The binder covers a surface of Staphylococcus aureus phosphopantetheine adenylyltransferase formed by a helix bearing hydrophobic and basic side chains, a neighboring helix, and nearby loops and strands.

Target sequence: MEHTIAVIPGSFDPITYGHLDIIERSTDRFDEIHVCVLKNSKKEGTFSLEERMDLIEQSVKHLPNVKVHQFSGLLVDYCEQVGAKTIIRGLRAVSDFEYELRLTSMNKKLNNEIETLYMNV

Starting minibinder, 68 residues: PGRYRNIIVDLIQEGVIDVKFVAEQIKDYNPDFDGYSLEEVKKELDKMSEEELKQILVDAQFDILDNQ

A model of the two together, with the target as the first chain:
């Protein structure tokens, strides 16, 4: 059986119940879940990177197969580095669909071996 | 390889990335750049290193991800 890793990327500024819903629903589908916080040097969030990661850690400590990481650079490169073939994103509203389709289209151009799965929130 | 330049151009043509967004990012590397058309952007992208081109893609990715 192949060891499966999925990546759940986001700003998590801060983590919300909507984010937790996606994370929790993913734990039974993959051997590892990487919750990955955006390290965007061009933009300062409401919470520091350290604060955001700490809040996520506290929120997911009951989920043994969830790991919290940060990333910079291309999301698909992170996926390749850790052996993840799946990105998981949430869809909340129709207006979000356009942005999510743009992200999936970009990532497919960059690495067509990585799939994006969407969860209805 | 020189594929990042072609990926950026393809993404602009497909409507995934706004040509205006890319033009603004180019100014980080050439502050005198004042173009906004696809043709002007393509000419400037042809002058840029693979590392600079990758950073444009990183910035576009974060622009989309931060728009939640």
């Amino acid at each position: 059986m192949e060891h499966t890793i999925a990546v759940i990327p986001g700003s998590f500024d801060p983590i919300t119940y909507g984010h937790l819903d996606i994370i929790e629903r993913s734990t039974d589908r993959f051997d590892e879940i990487h919750v990955c916080v955006l390290k965007n040097s061009k933009k300062e969030g409401t919470f520091s990177l350290e604060e955001r990661m700490d809040l996520i850690e506290q929120s997911v400590k009951h989920l043994p197969n969830v790991k919290v990481h940060q990333f910079s650079g291309l999301l698909v490169d992170y996926c390749e580095q850790v052996g993840a073939k799946t990105i998981i994103r949430g869809l909340r509203a129709v207006s979000d669909f356009e942005y999510e389709l743009r992200l999936t289209s970009m990532n497919k151009k960059l690495n067509n071996e990585i799939e994006t799965l969407y969860m209805n929130v | 390889p020189g594929r990042y330049r072609n990926i950026i151009v393809d993404l602009i043509q497909e409507g995934v990335i706004d040509v205006k967004f890319v033009a603004e990012q180019i100014k980080d590397y050439n502050p005198d750049f004042d173009g906004y058309s696809l043709e002007e952007v393509k000419k400037e992208l042809d002058k840029m290193s693979e590392e600079e081109l990758k950073q444009i893609l990183v910035d576009a990715q974060f622009d989309i991800l931060d728009n939640q």

Binder helix 1 and the following loop lie along the target helix from Arg102 to Leu110, while binder helix 4 reaches from target Leu74 toward Leu38 and Tyr99. All structures and effects on binding are computed, and none has been tested experimentally. Each round modifies the working design, the best one so far.

## Round 1: Q25Y+K54M+L57K

In helix 4, Lys54 contacts target Leu74 and pairs with Asp77, while Leu57 grazes target Leu74, Met106 and Leu110. Gln25, in helix 2, brushes target Lys42. The combination is computed to be strongly unfavorable. Met54 loses the salt bridge, Tyr25 finds no stable partner, and helix 1 loses contacts with target Lys109 and Leu110. Removing a charge pair and placing lysine beside a hydrophobic patch may both contribute.

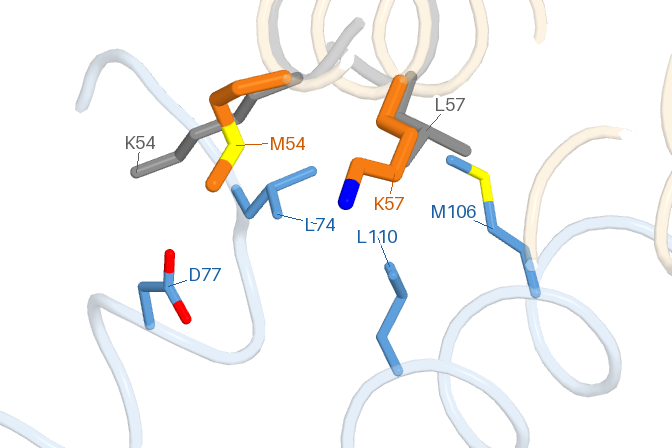
K54M and L57K, with old side chains gray, new ones orange, and target Leu74, Asp77, Met106 and Leu110 blue. The close-ups each come from a single predicted structure, whose polar contacts are dashed; a bond that most other predictions lack is treated as absent in the text.

## Round 2: L11H+V16P

Leu11, in helix 1, rests against target Met106 and Lys109. Loop residue Val16 contacts target Ser105 and Arg102, hydrogen-bonding to the latter through its backbone. Predicted binding is reduced. His11 gains a hydrogen bond to target Ser105, but Pro16 touches only target Tyr99, and two salt bridges disappear elsewhere. Proline may distort the loop.

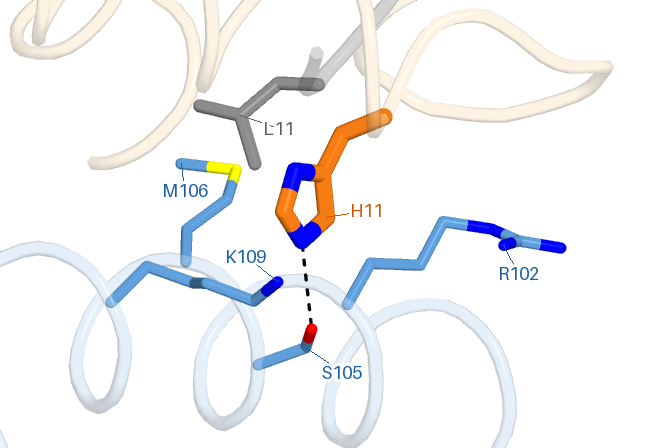
L11H beside target Ser105, Met106 and Lys109.

## Round 3: L57Y+I64K

Leu57 lightly touches the target's hydrophobic patch, and Ile64, further along helix 4, meets target Tyr99, Arg102 and Leu103. The variant comes out behind in the prediction. Tyr57 packs more closely and hydrogen-bonds to the backbone of target Met106, but repulsion between Lys64 and target Arg102 plausibly outweighs this.

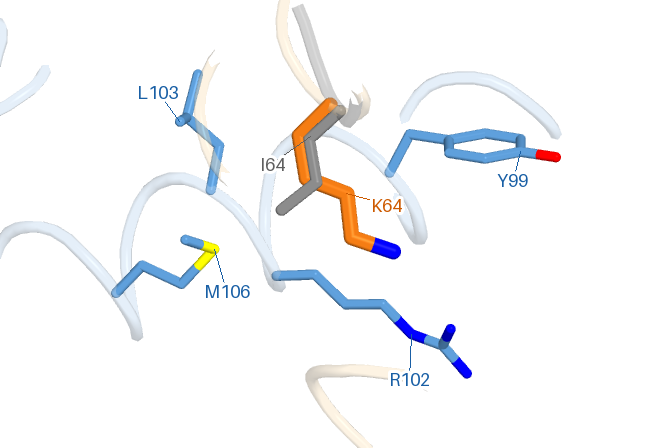
I64K with target Tyr99, Arg102 and Leu103.

## Round 4: V16D+I64L

Binder Val16 and Ile64 both contact target Arg102, from the loop and helix 4 respectively. The modelled interface improves, and both replacements enter the working design. Asp16 loses the backbone bond to target Arg102 but hydrogen-bonds to Ser105, while Leu64 lies against target Arg102 and Leu103. An acid and an uncharged aliphatic residue may suit this basic neighborhood, although their contributions cannot be separated.

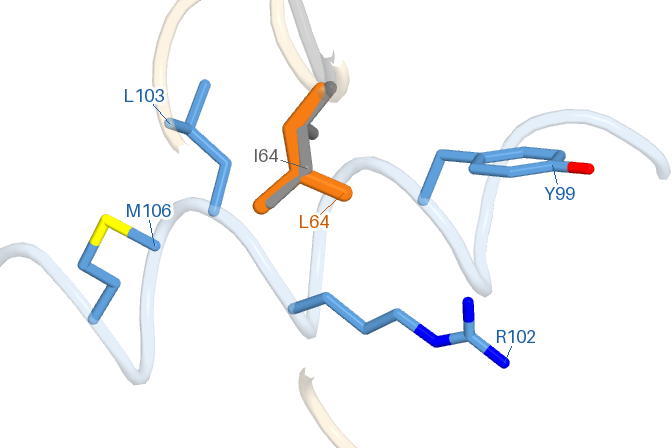
I64L near target Tyr99, Arg102 and Leu103.

## Round 5: L11F+L65P

Leu11 sits against target Met106 and Lys109, and Leu65, in helix 4, against target Leu103. The pair is predicted to be highly deleterious. Phe11 keeps the same partners, whereas Pro65 leaves target Leu103 and only skims Tyr99. Lacking an amide hydrogen, proline probably also disturbs the helix.

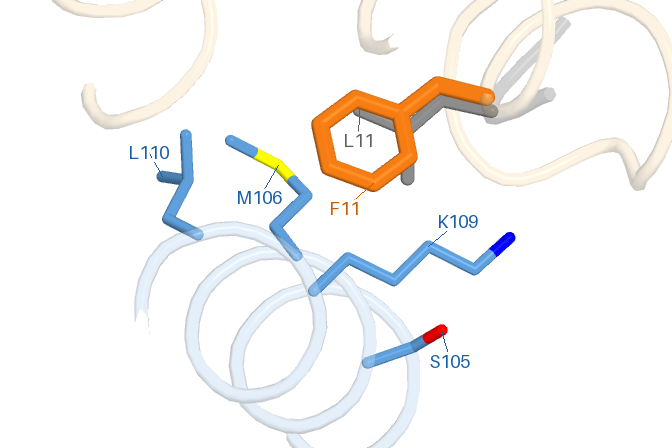
L11F beside target Met106 and Lys109.

## Round 6: Q61L+L65K

Gln61, in helix 4, hydrogen-bonds to the backbone of target Gly73 and Leu75, while Leu65 contacts target Leu103. Predicted binding is greatly reduced. Leu61 touches target Met106 but cannot form those bonds, and Lys65 lies against target Tyr99, close to Arg89. Lost hydrogen bonds and charge repulsion are both likely costs.

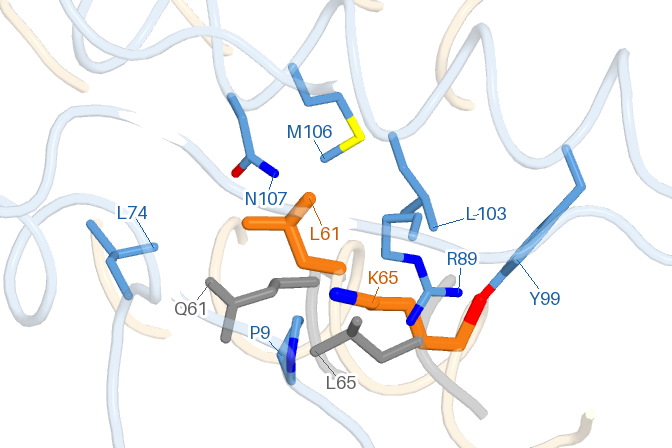
Q61L and L65K among target Leu74, Arg89, Tyr99 and Met106.

## Round 7: I7V+Q61V

Ile7, in helix 1, contacts target Lys109 and Leu110, and Gln61 bridges target Gly73 and Leu75. The modelled interface deteriorates sharply. Val7 retains only target Leu110, and Val61 trades the hydrogen bonds for contact with target Leu103. Hydrophobic packing again seems a poor substitute for glutamine's amide, though shortening residue 7 may also matter.

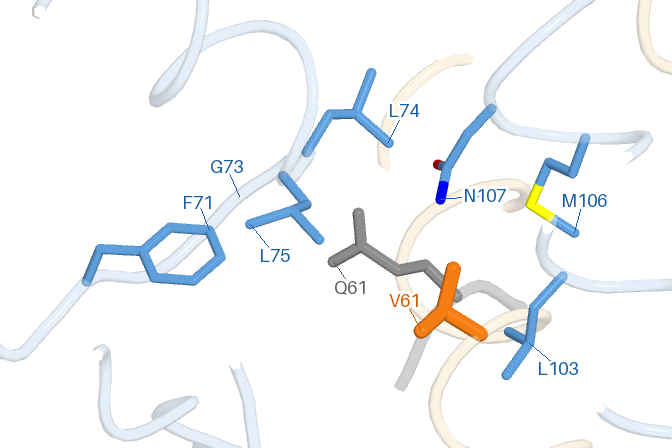
Q61V with target Gly73, Leu75 and Leu103.

## Round 8: Q61R+L65Y+D66E

Gln61 bonds to the target backbone, Leu65 meets target Leu103, and Asp66 hydrogen-bonds to target Ser11 and pairs with target Lys43. This variant falls far behind in the prediction. Arg61 keeps the bond to target Gly73 but not Leu75, Tyr65 reaches target Arg89 and Tyr99, and Glu66 makes only glancing contacts. The longer side chains apparently cannot reproduce the original polar geometry.

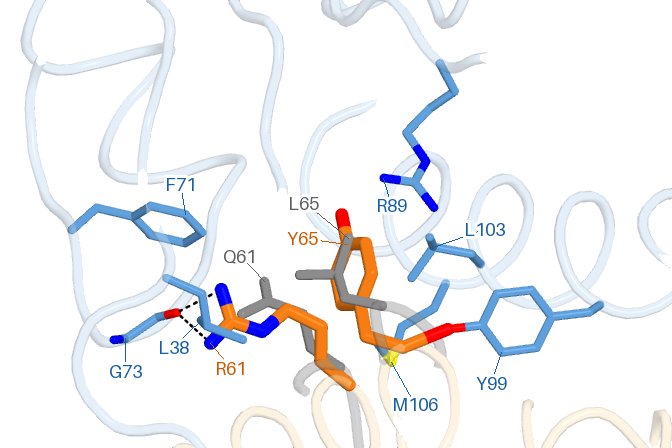
Q61R and L65Y among target Gly73, Arg89, Tyr99 and Leu103.

## Round 9: R3F+V58I+N67H

Arg3, in helix 1, hydrogen-bonds to the backbone of target Leu110. Val58, in helix 4, covers target Gly73 and Leu74, and Asn67, in the terminal loop, touches target Tyr99. The set is predicted to be beneficial and is carried forward. Phe3 now rests on target Leu110, while Ile58 and His67 keep their predecessors' partners. Fuller packing may explain the gain, but no single replacement can be credited.

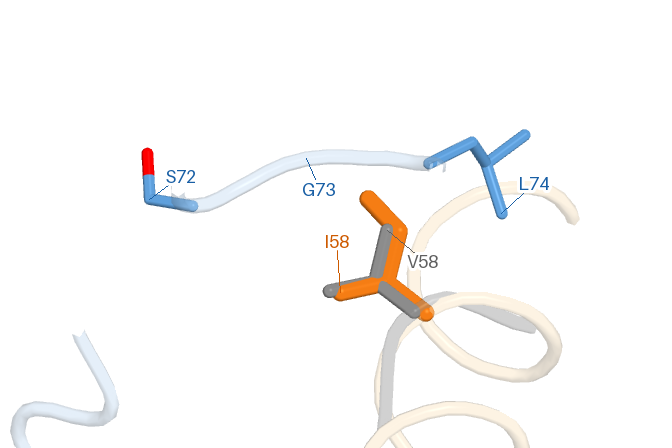
V58I against target Ser72, Gly73 and Leu74.

## Round 10: F3W+Y4E+L11I

In helix 1, Phe3 and Tyr4 both contact target Leu110, and Leu11 meets target Met106 and Lys109. The change is computed to be unfavorable. Ile11 retains these partners, but Trp3 scarcely reaches the target leucine and Glu4 makes no lasting contact. Lost aromatic packing is the likely cost.

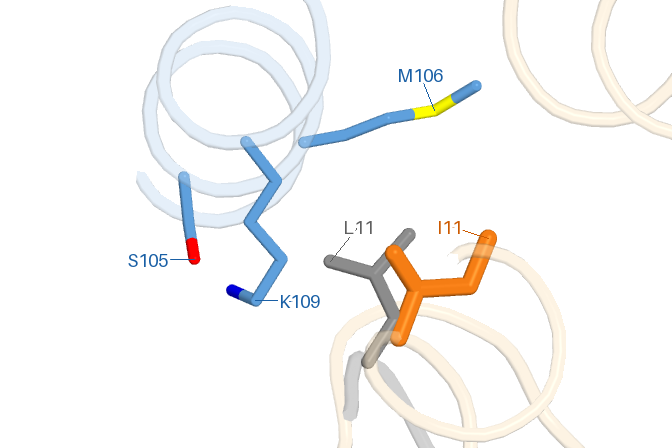
L11I beside target Ser105, Met106 and Lys109.

## Round 11: L11I+D59S

Leu11, against target Met106 and Lys109, is now replaced together with Asp59, a helix 4 residue that grazes target Lys42. Predicted binding is essentially unchanged, and the working design stays as it is. Both new residues make the same contacts as the old ones. Isoleucine thus appears tolerated, which points to positions 3 and 4 as the problem in round 10.

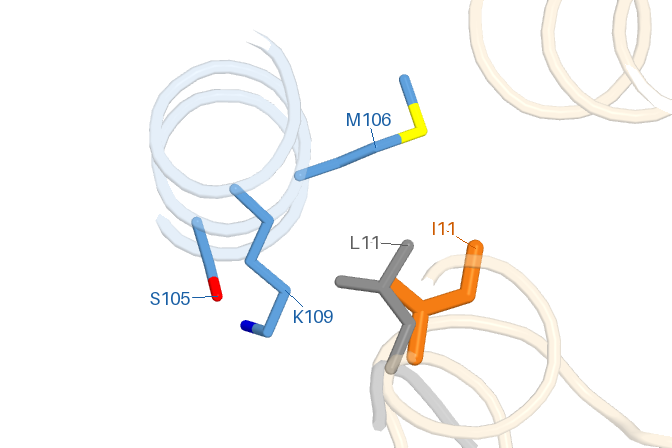
L11I with target Ser105, Met106 and Lys109.

## Round 12: D16V+L65M

Asp16 contacts target Arg102 and hydrogen-bonds to Ser105, while Leu65 now touches target Leu38 and Leu103. The variant comes out ahead in the prediction and becomes the working design. The restored Val16 regains its backbone bond to target Arg102 and contacts Ser105 and Met106. Met65 additionally reaches target Pro9, suggesting that its flexible chain fits this hydrophobic site. Either replacement could supply the gain.

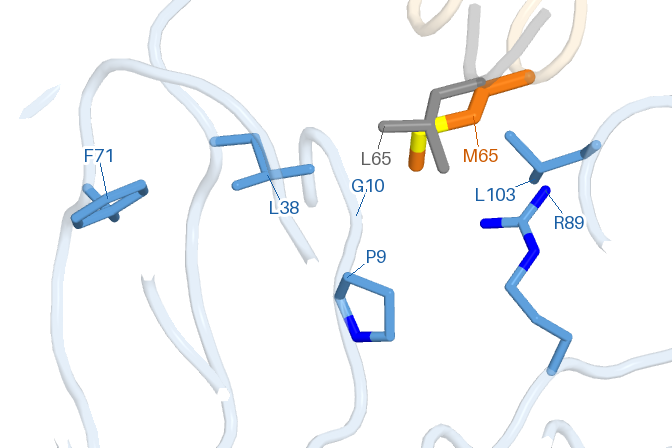
L65M among target Pro9, Leu38 and Leu103.

## Round 13: L11W+Q25D

Leu11 lies against target Met106 and Lys109, and Gln25 only just reaches target Lys42. The pair is computed to be very unfavorable. Although Trp11 adds target Leu110 and Asp25 forms a salt bridge with target Lys42, binder Val16 loses its backbone bond and its contact with target Ser105. The bulky indole may displace the neighboring loop.

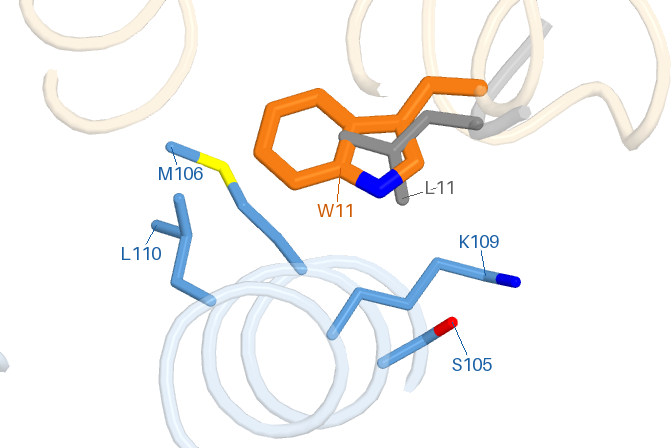
L11W beside target Ser105, Met106, Lys109 and Leu110.

## Round 14: I26Y+H67N

Ile26, in helix 2, has no persistent target contact, while His67 leans on target Tyr99. The modelled interface deteriorates markedly. Neither position changes partners, so their direct contacts do not explain the result. Binder Val16 again loses its backbone bond and some packing, perhaps because Tyr26 disturbs the binder's fold.

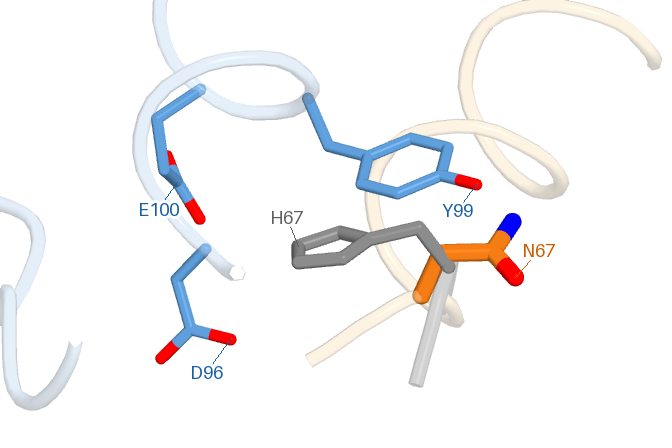
H67N near target Asp96, Tyr99 and Glu100.

## Round 15: D28Q+I58H

Asp28, in helix 2, pairs with target Lys42, and Ile58 covers target Gly73 and Leu74. Together the replacements are predicted to be deleterious. Gln28 exchanges the salt bridge for a hydrogen bond, while His58 bonds to the backbone of target Gly73 but leaves Leu74. The new bonds probably fail to offset the lost charge pairing and packing.

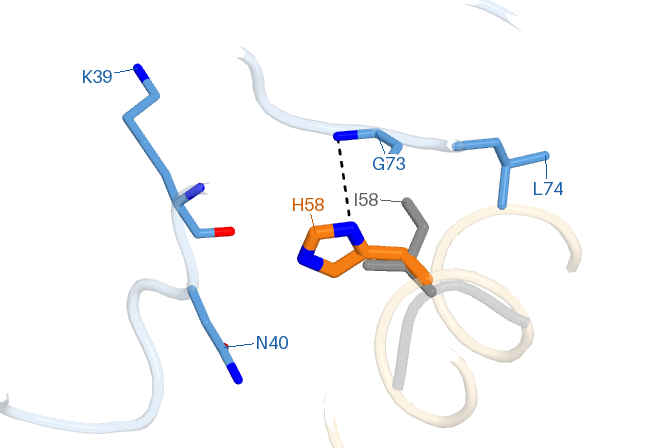
I58H with target Asn40, Gly73 and Leu74.

## Round 16: Q25Y+A60V

Gln25 brushes target Lys42, and Ala60, in helix 4, makes slight contact with target Met106. Predicted binding is reduced. Tyr25 again has no stable partner, and Val60 settles against target Met106 as binder Val16 loses that contact. The valines may compete for space, although the contacts offer no firm explanation.

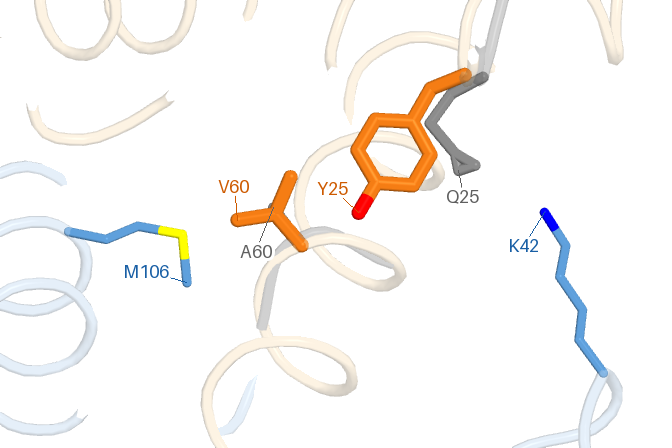
A60V and Q25Y with target Lys42 and Met106.

## Round 17: L57R+I58L+F62L

Along helix 4, Leu57 skims the target's hydrophobic patch, Ile58 covers target Gly73 and Leu74, and Phe62 spans target Leu38, Lys39 and Asn40. The variant comes out far behind in the prediction. Arg57 packs more closely and bonds to the backbone of target Met106, and Leu58 keeps the same partners, but Leu62 retains only target Asn40. Losing the aromatic ring and placing charge on a hydrophobic patch are both plausible causes.

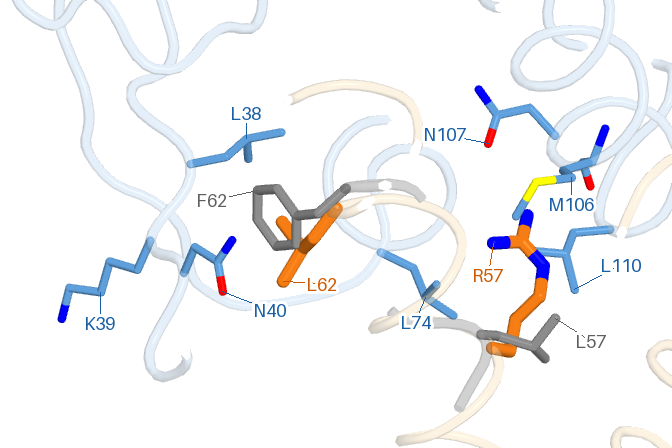
L57R and F62L among target Leu38, Lys39, Asn40, Leu74 and Met106.

## The final design

The best design overall is that of round 12, with predicted binding greatly improved over the start. It carries R3F+V58I+I64L+L65M+N67H, position 16 having returned to valine.

Final sequence: PGFYRNIIVDLIQEGVIDVKFVAEQIKDYNPDFDGYSLEEVKKELDKMSEEELKQILIDAQFDLMDHQ

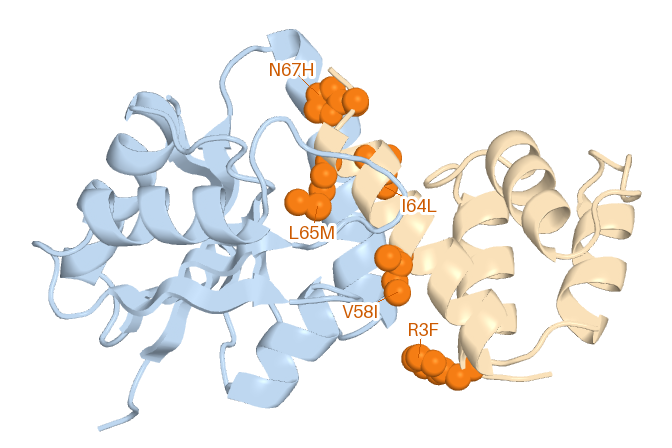
The final complex, with the target pale blue, the binder pale orange and side chains that differ from the start as orange spheres.

## What the predictions favor

Because replacements are made in groups, preferences at single positions are inferences. Helix 4 carries much of the interface. There the predictions favor Gln61 for hydrogen bonds to the backbone of target Gly73 and Leu75, surrounded by hydrophobic residues: Ile58 on target Leu74, aromatic Phe62 on target Leu38 to Asn40, Leu64 on target Leu103, and Met65 reaching target Pro9.

Along the target helix, they favor Phe3, Tyr4 and Ile7 near target Leu110, leucine or isoleucine at binder position 11, and a loop that holds Val16 against target Arg102 and Ser105. Complementary charges complete the modelled interface, with binder Asp10 and Glu14 at target Lys109, binder Asp28 at target Lys42, and binder Lys54 at target Asp77.

The predictions disfavor replacing Gln61, putting proline at 16 or 65, and placing positive charge at 57 or near target Arg89 and Arg102. Variants with rings at binder positions 11, 25 or 26 also fare poorly, and added contacts often fail to compensate for disturbing existing ones.